The target is a bacterial PIN domain-containing protein: MNVVYDTNVILDVLLQRQPFDIESARIMNFVEAGSIGGYLCATTLTNIHYIVTRTYSVKQSLDGIQRLLRIFDIAPVNRIVLENAAQSKFADFEDAVLYESAKFMDADAIVTRNIRDFKLALLPVYTPRELSMIFAEPGSENE

The starting nanobody, numbered sequentially like the target: EVQLVESGGGLVQAGGSLRLSCVASGITNHFIRMAWYRQPPGNERDWVATIWAVFPFYADSVKGRFTVSRDNAKNTLYLQMNSLEPEDTATYYCWDKEYDIWGQGTLVTVSS

Computed backbone of the complex, before any changes:
């Protein structure tokens, strides 16, 4: 299962933003374990650098980014993604870019705590808790 | 019920290496926040390293020498200790923040 992680899912962990940080941490651990094929939109990494640098330091920001790159793959942001995002009806351009990047790579889902911002998406969108429950349910491995 | 069991301690010469393990039982989910602490003889427990989600953090005194890691399939937290110094002599404990439980500790002795 290939899932694109929204920027805030990562930031909730890095900035320890309660109450969201625990479930976000759990679903990130699924990527490290290989249970989920985790992807980050390329713009997520630049946003993390900006926000974490302002909050902590450049060194902590780059250390976090290097760790993310060892664990996550990157959903591309190319001309087609940007053109489609700019023509979309998403309220937030950054969310449109993330969605179009997910579509471009044929992702199975997006995970975000801002489900309302993705109501126009034509692929599954889960909260961190909902995604965690998919992998916690008993029975078959088919989720 | 969650239990933590440390192992891998022992006597090692300065400059040597050891790998500590912390095996968790009774956990059905992946570890979220776990840490290594150490207690030198006659002193309080000092923080060594933390793994928070996928992100490792280290005390300044061990940066570049120690590596914390996790094997989720084995429910095991590791501490790889390289370039050991006599000042690293302590009982090492693992701690799980979510359950607020400690292991029994494993003794590391670094001789000159």
């Amino acid at each position: 299962m290939n899932v694109v992680y929204d920027t805030n899912v990562i930031l909730d962990v890095l900035l320890q933003r309660q109450p969201f940080d625990i479930e976000s941490a759990r679903i990130m651990n699924f990527v490290e374990a290989g249970s989920i094929g985790g992807y980050l939109c390329a713009t997520t990494l630049t946003n993390i650098h900006y926000i974490v640098t302002r909050t902590y330091s450049v060194k902590q920001s780059l250390d976090g980014i290097q760790r993310l790159l060892r664990i996550f793959d990157i959903a591309p942001v190319n001309r087609i993604v940007l053109e489609n995002a700019a023509q979309s009806k998403f309220a937030d351009f950054e969310d449109a870019v993330l969605y179009e990047s997910a579509k471009f790579m044929d992702a199975d889902a997006i995970v975000t705590r801002n489900i309302r911002d993705f109501k126009l998406a034509l692929l599954p969108v889960y909260t961190p808790r909902e995604l965690s429950m998919i992998f916690a349910e008993p029975g078959s491995e088919n989720e | 019920e969650v239990q933590l069991v440390e192992s891998g301690g022992g006597l090692v010469q300065a400059g040597g290496s050891l790998r500590l393990s912390c095996v968790a039982s009774g956990i059905t989910n992946h570890f979220i926040r776990m840490a290594w602490y150490r207690q030198p003889p006659g002193n309080e427990r000092d923080w060594v390293a933390t793994i928070w989600a996928v992100f490792p953090f280290y005390a300044d005194s061990v940066k570049g020498r120690f590596t914390v890691s996790r094997d989720n399939a084995k429910n095991t937290l590791y501490l790889q200790m390289n370039s050991l110094e006599p000042e690293d002599t302590a009982t090492y404990y693992c701690w799980d923040k979510e359950y607020d439980i400690w292991g029994q500790g494993t003794l590391v002795t670094v001789s000159s």

All structures and outcomes here are computed predictions, with no binding measurements behind them.

The first variant puts Phe55Tyr into CDR2 of the starting design, which serves as the template. Phe55 lies against target Val13, Leu14, Met28, Gly64, Arg67 and Leu68. The mutation is predicted to impair binding severely, and no reliable complex emerges. This largely nonpolar pocket probably has no room or partner for a hydroxyl.

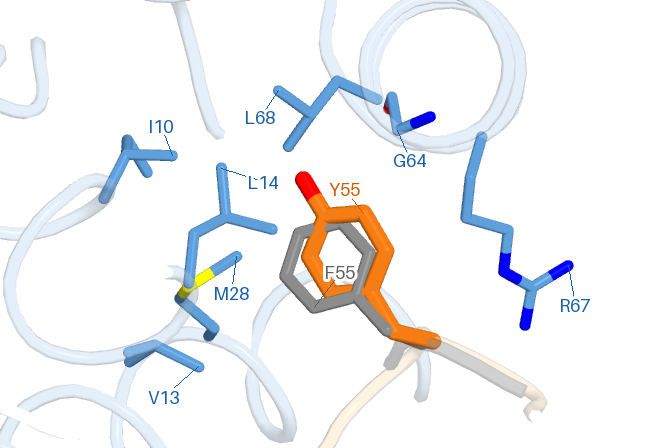
Phe55Tyr is overlaid on the template's pose near target Val13, Leu14, Met28 and Leu68, with the old side chain gray, the new one orange and target residues blue. In every panel, a dashed line is a polar contact in that particular model; the text follows the consensus of the predictions, so the two can differ.

Phe31Leu in CDR1 comes with Pro56Lys in CDR2. The Phe31 backbone hydrogen-bonds to target Asn29, and Pro56 rests on target Arg67. The pair ranks far lower, with no dependable pose. Lysine could repel Arg67 and loosen a loop that proline stiffens, but either mutation may be responsible.

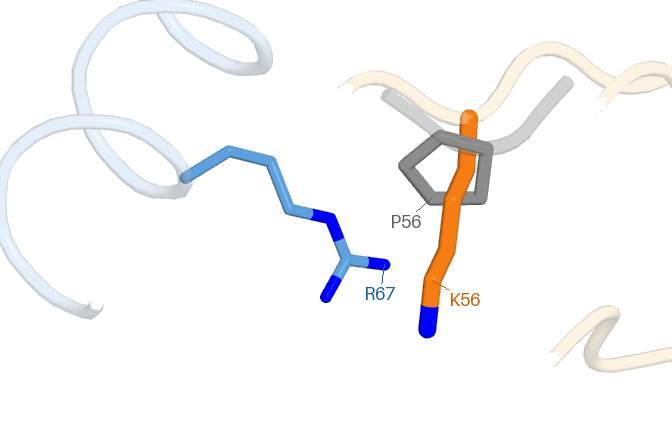
Pro56Lys is shown beside target Arg67.

Arg33Thr and Trp52Asn change CDR1 and CDR2 together. Arg33 only grazes target Gln16, Asp21 and Ile22, while Trp52 covers those three plus Val13 and Ala25 and hydrogen-bonds to the Val13 backbone. The modelled interaction gets weaker. The nanobody docks differently, with Asn52 bonding to the backbone of target Val13 and Leu14 and Thr33 just reaching Gln16. These polar contacts may not make up for the lost packing.

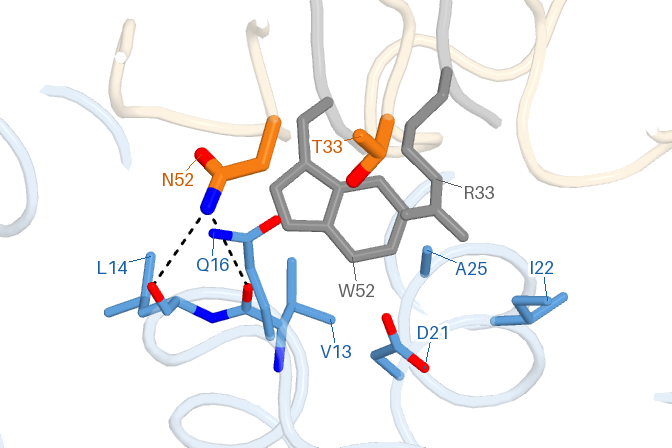
Trp52Asn and Arg33Thr appear with target Val13, Leu14, Gln16, Asp21 and Ile22.

Phe55Leu replaces the ring seated among target Val13, Leu14, Met28 and Leu68 with a branched chain. By the model, this variant is much less likely to bind, and its placement is uncertain. Leucine is also nonpolar, so the pocket seems to need phenylalanine's size and flat shape as well.

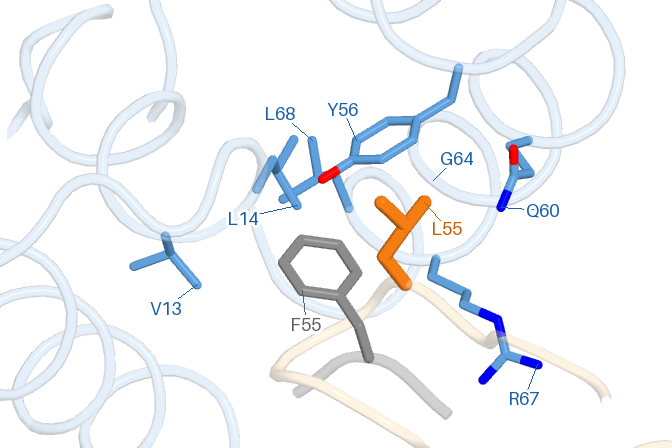
Phe55Leu is drawn among target Val13, Leu14, Arg67 and Leu68.

Val54Leu is paired with Phe55Tyr. Next to the Phe55 pocket, Val54 touches target Met28, Glu32 and Ile71, and its backbone hydrogen-bonds to Arg67. The variant scores far below the template and finds no convincing pose. Tyr55 does the same alone, so little can be learned about Leu54.

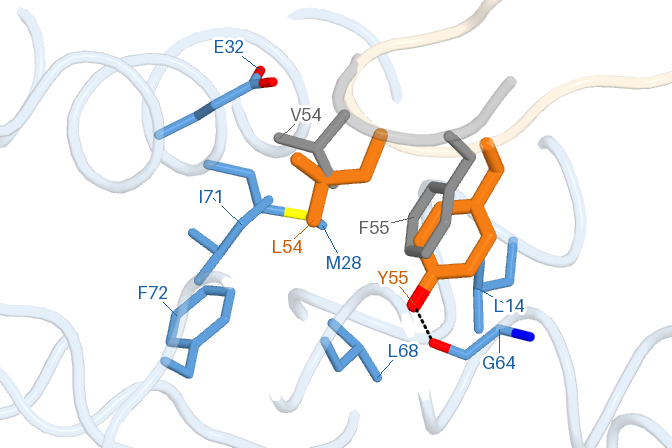
Phe55Tyr and Val54Leu are shown with target Leu14, Met28, Glu32, Leu68 and Ile71.

Ile32Tyr in CDR1 and Ala53Asp in CDR2 alter two residues that meet target Ala25, with Ile32 also contacting Arg26. Predicted binding is greatly impaired, and the model cannot place the nanobody reliably. A bulky ring or a buried charge could each disturb the close fit against this helix.

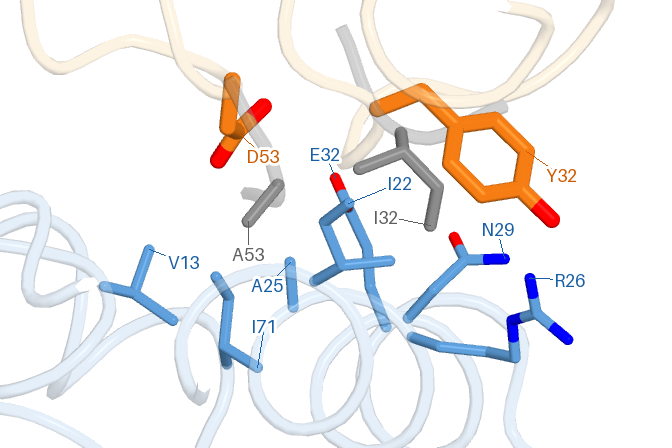
Ile32Tyr and Ala53Asp appear near target Ile22, Ala25, Arg26 and Asn29.

Trp52Leu removes the large ring that spans target Val13, Gln16, Asp21, Ile22 and Ala25 and bonds to the Val13 backbone. This variant ranks higher and becomes the template. Leu52 keeps contact with Val13, Asp21 and Ala25. Binder Arg33 now forms a salt bridge with target Asp21 and a hydrogen bond to Gln16, and binder Ile32 reaches target Ile22, although Val54 loses target Met28. The smaller side chain probably lets CDR1 settle closer, outweighing the lost hydrogen bond.

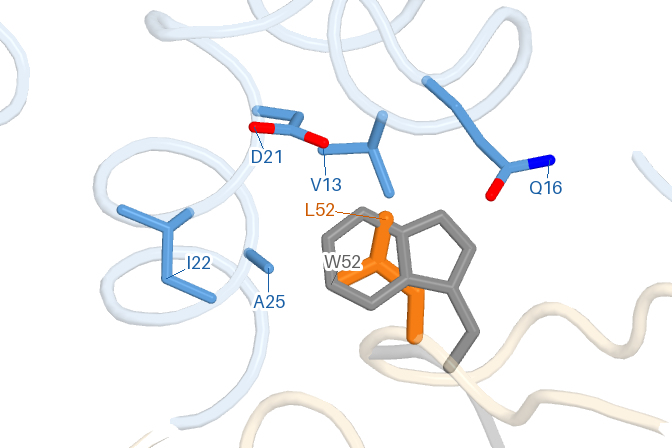
Trp52Leu is drawn with target Val13, Gln16, Asp21, Ile22 and Ala25.

Asn29Gly strips a CDR1 side chain that only brushes target Arg26 and Ser140. The modelled interaction is essentially unchanged, and the template stays. Gly29 has just a glancing contact with target Glu137, suggesting that the asparagine contributes little.

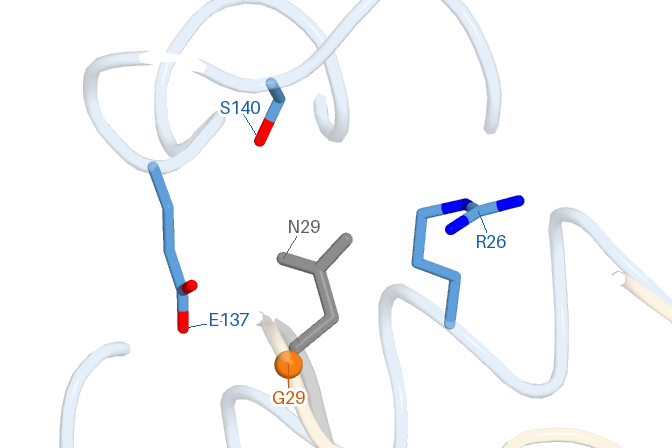
Asn29Gly is shown near target Arg26, Glu137 and Ser140.

Phe57Tyr adds a hydroxyl to a CDR2 ring lying on target Leu14 and Gln16. It scores level with the template and is not kept. Tyr57 retains the packing and hydrogen-bonds to the backbone of target Val13 and Leu14, while binder Leu52 loses target Asp21. The new bonds may merely replace bonds to water.

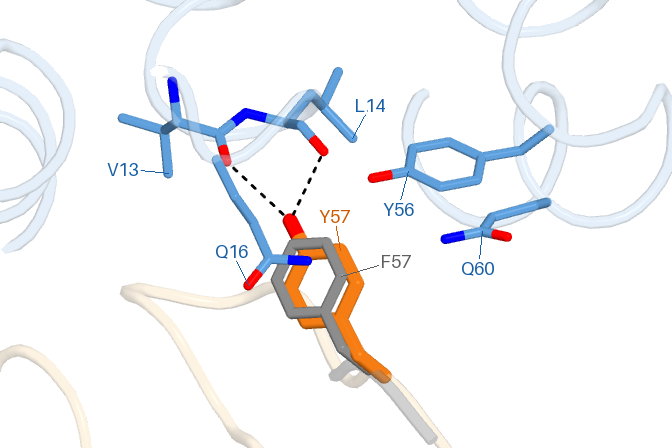
Phe57Tyr appears beside target Val13, Leu14 and Gln16.

Leu52Lys and Phe55Val change the residue on target Val13, Asp21 and Ala25 and the ring in the neighboring pocket. The variant ranks far lower, without a trustworthy pose. Valine probably underfills the pocket, as leucine seems to, though a charge at 52 could also contribute.

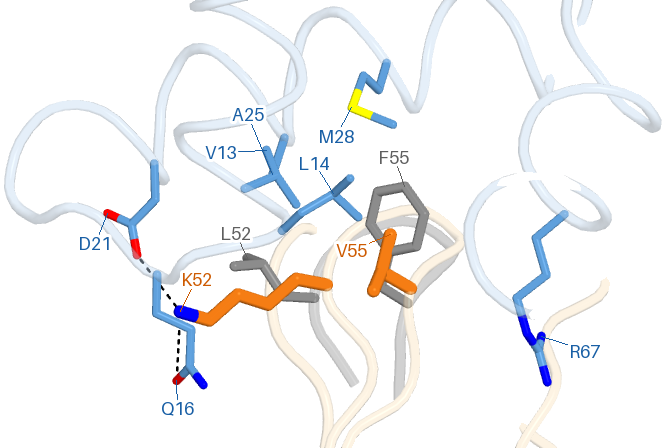
Phe55Val and Leu52Lys are drawn with target Val13, Leu14, Asp21, Ala25 and Met28.

Asn29Glu is combined with Val54Ile. Binder Asn29 is at the fringe near target Arg26, and Val54 contacts target Glu32 and Ile71, with a backbone bond to Arg67. Together they are predicted to improve binding, and both enter the template. Ile54 keeps those contacts and adds packing against target Met28, Arg67 and Leu68, while Lys97 in CDR3 reaches target Ile22. Glu29 only skims Arg26 here. Fuller packing at 54 is a plausible cause, but an attraction between Glu29 and Arg26 may help too.

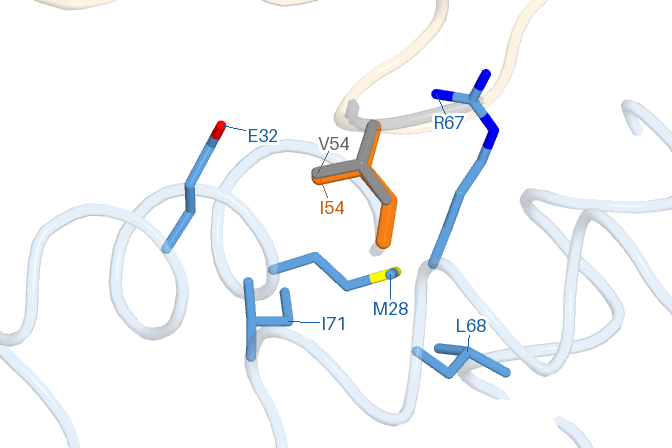
Val54Ile is shown among target Met28, Glu32, Arg67, Leu68 and Ile71.

Leu52Ile and Lys97Tyr replace residues that touch target Val13 and Ala25, and target Ile22, respectively. The rank is about the same, so neither is adopted. Ile52 contacts Val13 and Gln16, and Tyr97 stays on Ile22. Binder Ala53 gains target Met28, while Ile54 loses target Glu32 and Phe55 loses target Arg67. These small shifts apparently balance.

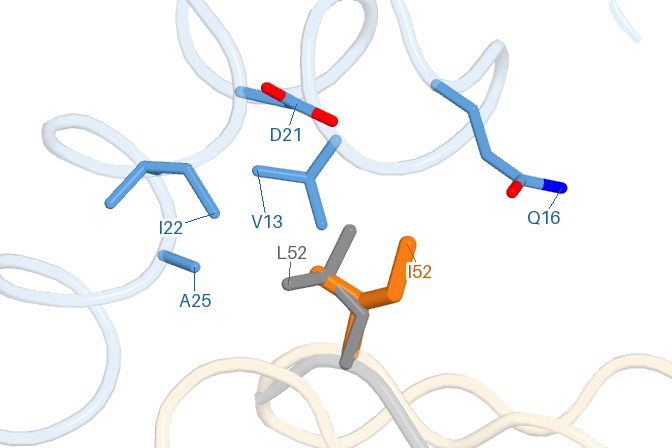
Leu52Ile appears with target Val13, Gln16 and Ala25.

His30Pro and Arg33Lys both fall in CDR1. His30 hardly reaches target Asn29, while Arg33 forms a salt bridge with target Asp21 and leans on Ile22. The modelled interaction gets stronger, and the template takes both mutations. The new residues make the same contacts, and binder Lys97 leaves target Ile22, so contacts do not explain the gain. Proline might steady the loop, but its effect is not isolated.

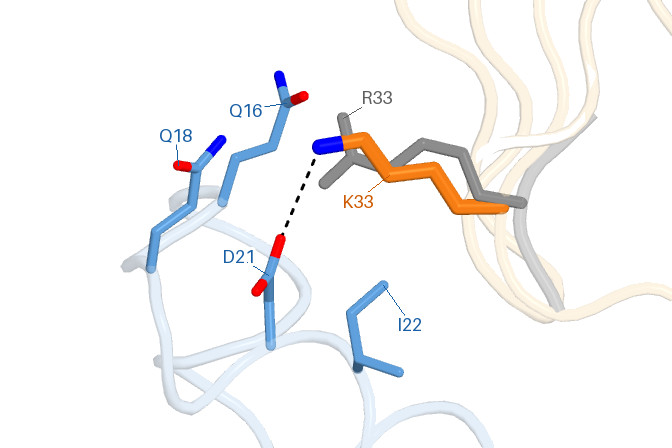
Arg33Lys is drawn near target Gln16, Asp21 and Ile22.

Ile54Phe and Phe55Gly move the aromatic ring one position along CDR2. The original pair covers target Val13, Leu14, Met28, Arg67, Leu68 and Ile71, among others. The variant is far less likely to bind, by the model, and no credible pose remains. Glycine would empty the pocket, which a ring at 54 presumably cannot refill.

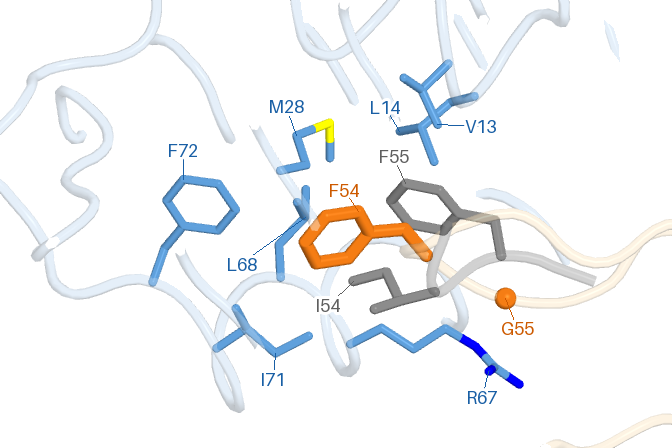
Ile54Phe and Phe55Gly are shown with target Val13, Leu14, Met28, Leu68 and Ile71.

Ile32Asp puts a charge where the template packs against target Ile22 and Arg26. It scores below the template. Asp32 gains a salt bridge to Arg26 and a hydrogen bond to target Asn29, and binder Ala53 picks up target Met28, but the Ile22 contact disappears. Nonpolar packing seems worth more here than the new polar bonds, which require aspartate to shed water.

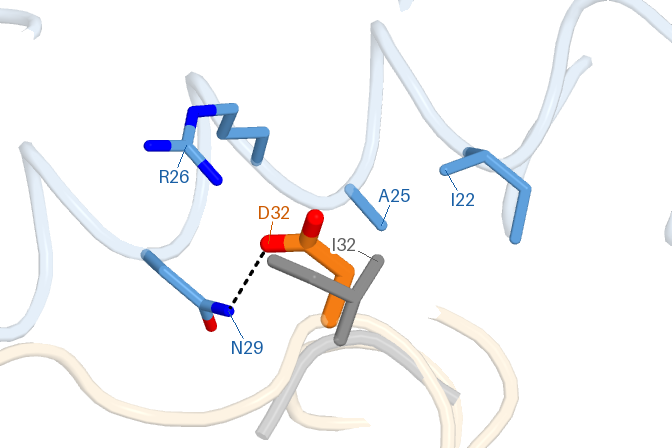
Ile32Asp appears beside target Ile22, Arg26 and Asn29.

Ile32Leu and Pro56Tyr change the residue on target Ile22 and Arg26 and the one on target Arg67. This pair is predicted to impair binding. Leu32 trades Ile22 for Ala25, and Tyr56 still meets Arg67. Three hydrogen bonds vanish: the Ile54 backbone to target Arg67, and framework Arg70 and Asn72 to target Asn29 and Glu32, respectively. Losing proline may reshape CDR2, though Leu32 could share the blame.

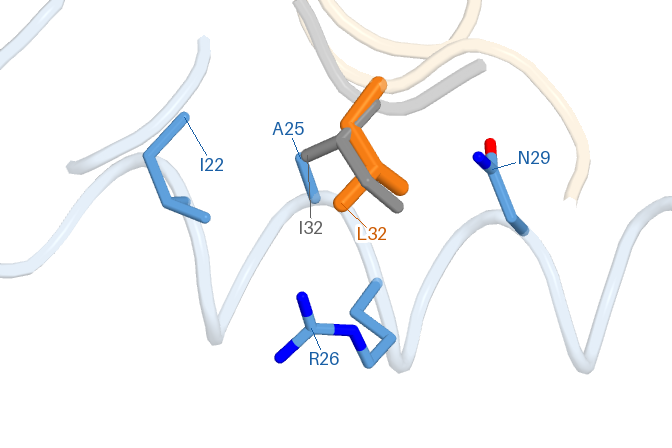
Ile32Leu is drawn with target Ile22, Ala25, Arg26 and Asn29.

Ile32Leu is next paired with Leu52Tyr. Ile32 rests on target Ile22 and Arg26, and Leu52 on target Val13, Gln16 and Ala25. The variant ranks lower. Leu32 again swaps Ile22 for Ala25, while Tyr52 extends to Asp21 and Ile22 and hydrogen-bonds to both. Binder Lys33 gains a bond to target Gln16 but loses its Asp21 salt bridge and Ile22 contact, and Ile54 loses target Glu32. Like tryptophan, tyrosine seems to crowd out residue 33, although Leu32 may also carry a cost.

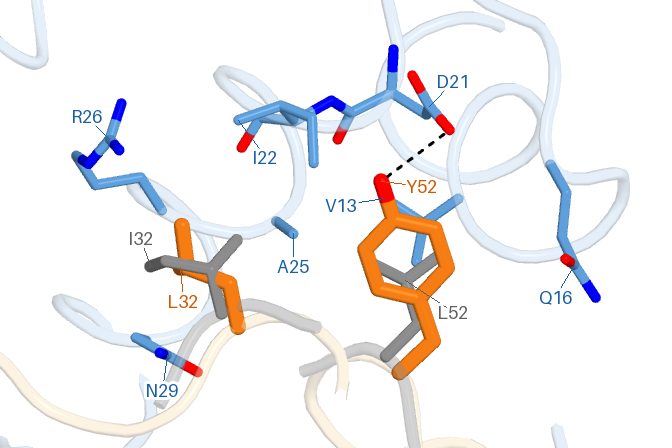
Leu52Tyr and Ile32Leu are shown with target Val13, Gln16, Asp21, Ile22, Ala25 and Arg26.

The best design overall carries Asn29Glu, His30Pro, Arg33Lys, Trp52Leu and Val54Ile, and ranks far higher than the start, with a confidently modelled interface: EVQLVESGGGLVQAGGSLRLSCVASGITEPFIKMAWYRQPPGNERDWVATILAIFPFYADSVKGRFTVSRDNAKNTLYLQMNSLEPEDTATYYCWDKEYDIWGQGTLVTVSS

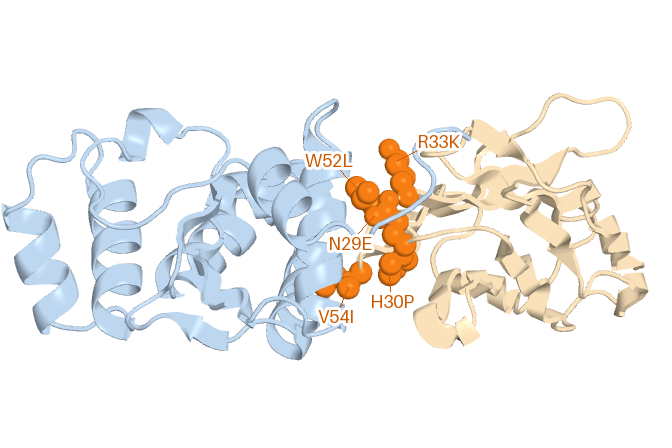
The final complex has the target in pale blue, the binder in pale orange and the side chains that differ from the start as orange spheres.

Against this target, the predictions favor a nonpolar CDR2 core anchored by Phe55 in the pocket around target Val13, Leu14, Met28 and Leu68. Beside it they favor isoleucine at 54, a compact aliphatic residue at 52, and retaining Ala53 and Pro56, while 57 accepts phenylalanine or tyrosine. In CDR1 they favor Ile32 against target Ile22 and Arg26, and a positive residue at 33 facing target Asp21, with Lys33 and Pro30 supported only as a pair. Polar contacts complete the final model: binder Glu29 and Glu98 pair with target Arg26, the Phe31 backbone and Arg70 bond to target Asn29, and Arg70 and Asn72 engage target Glu32. The predictions argue against replacing Phe55, placing a large ring at 52, or giving up close nonpolar packing for extra polar bonds.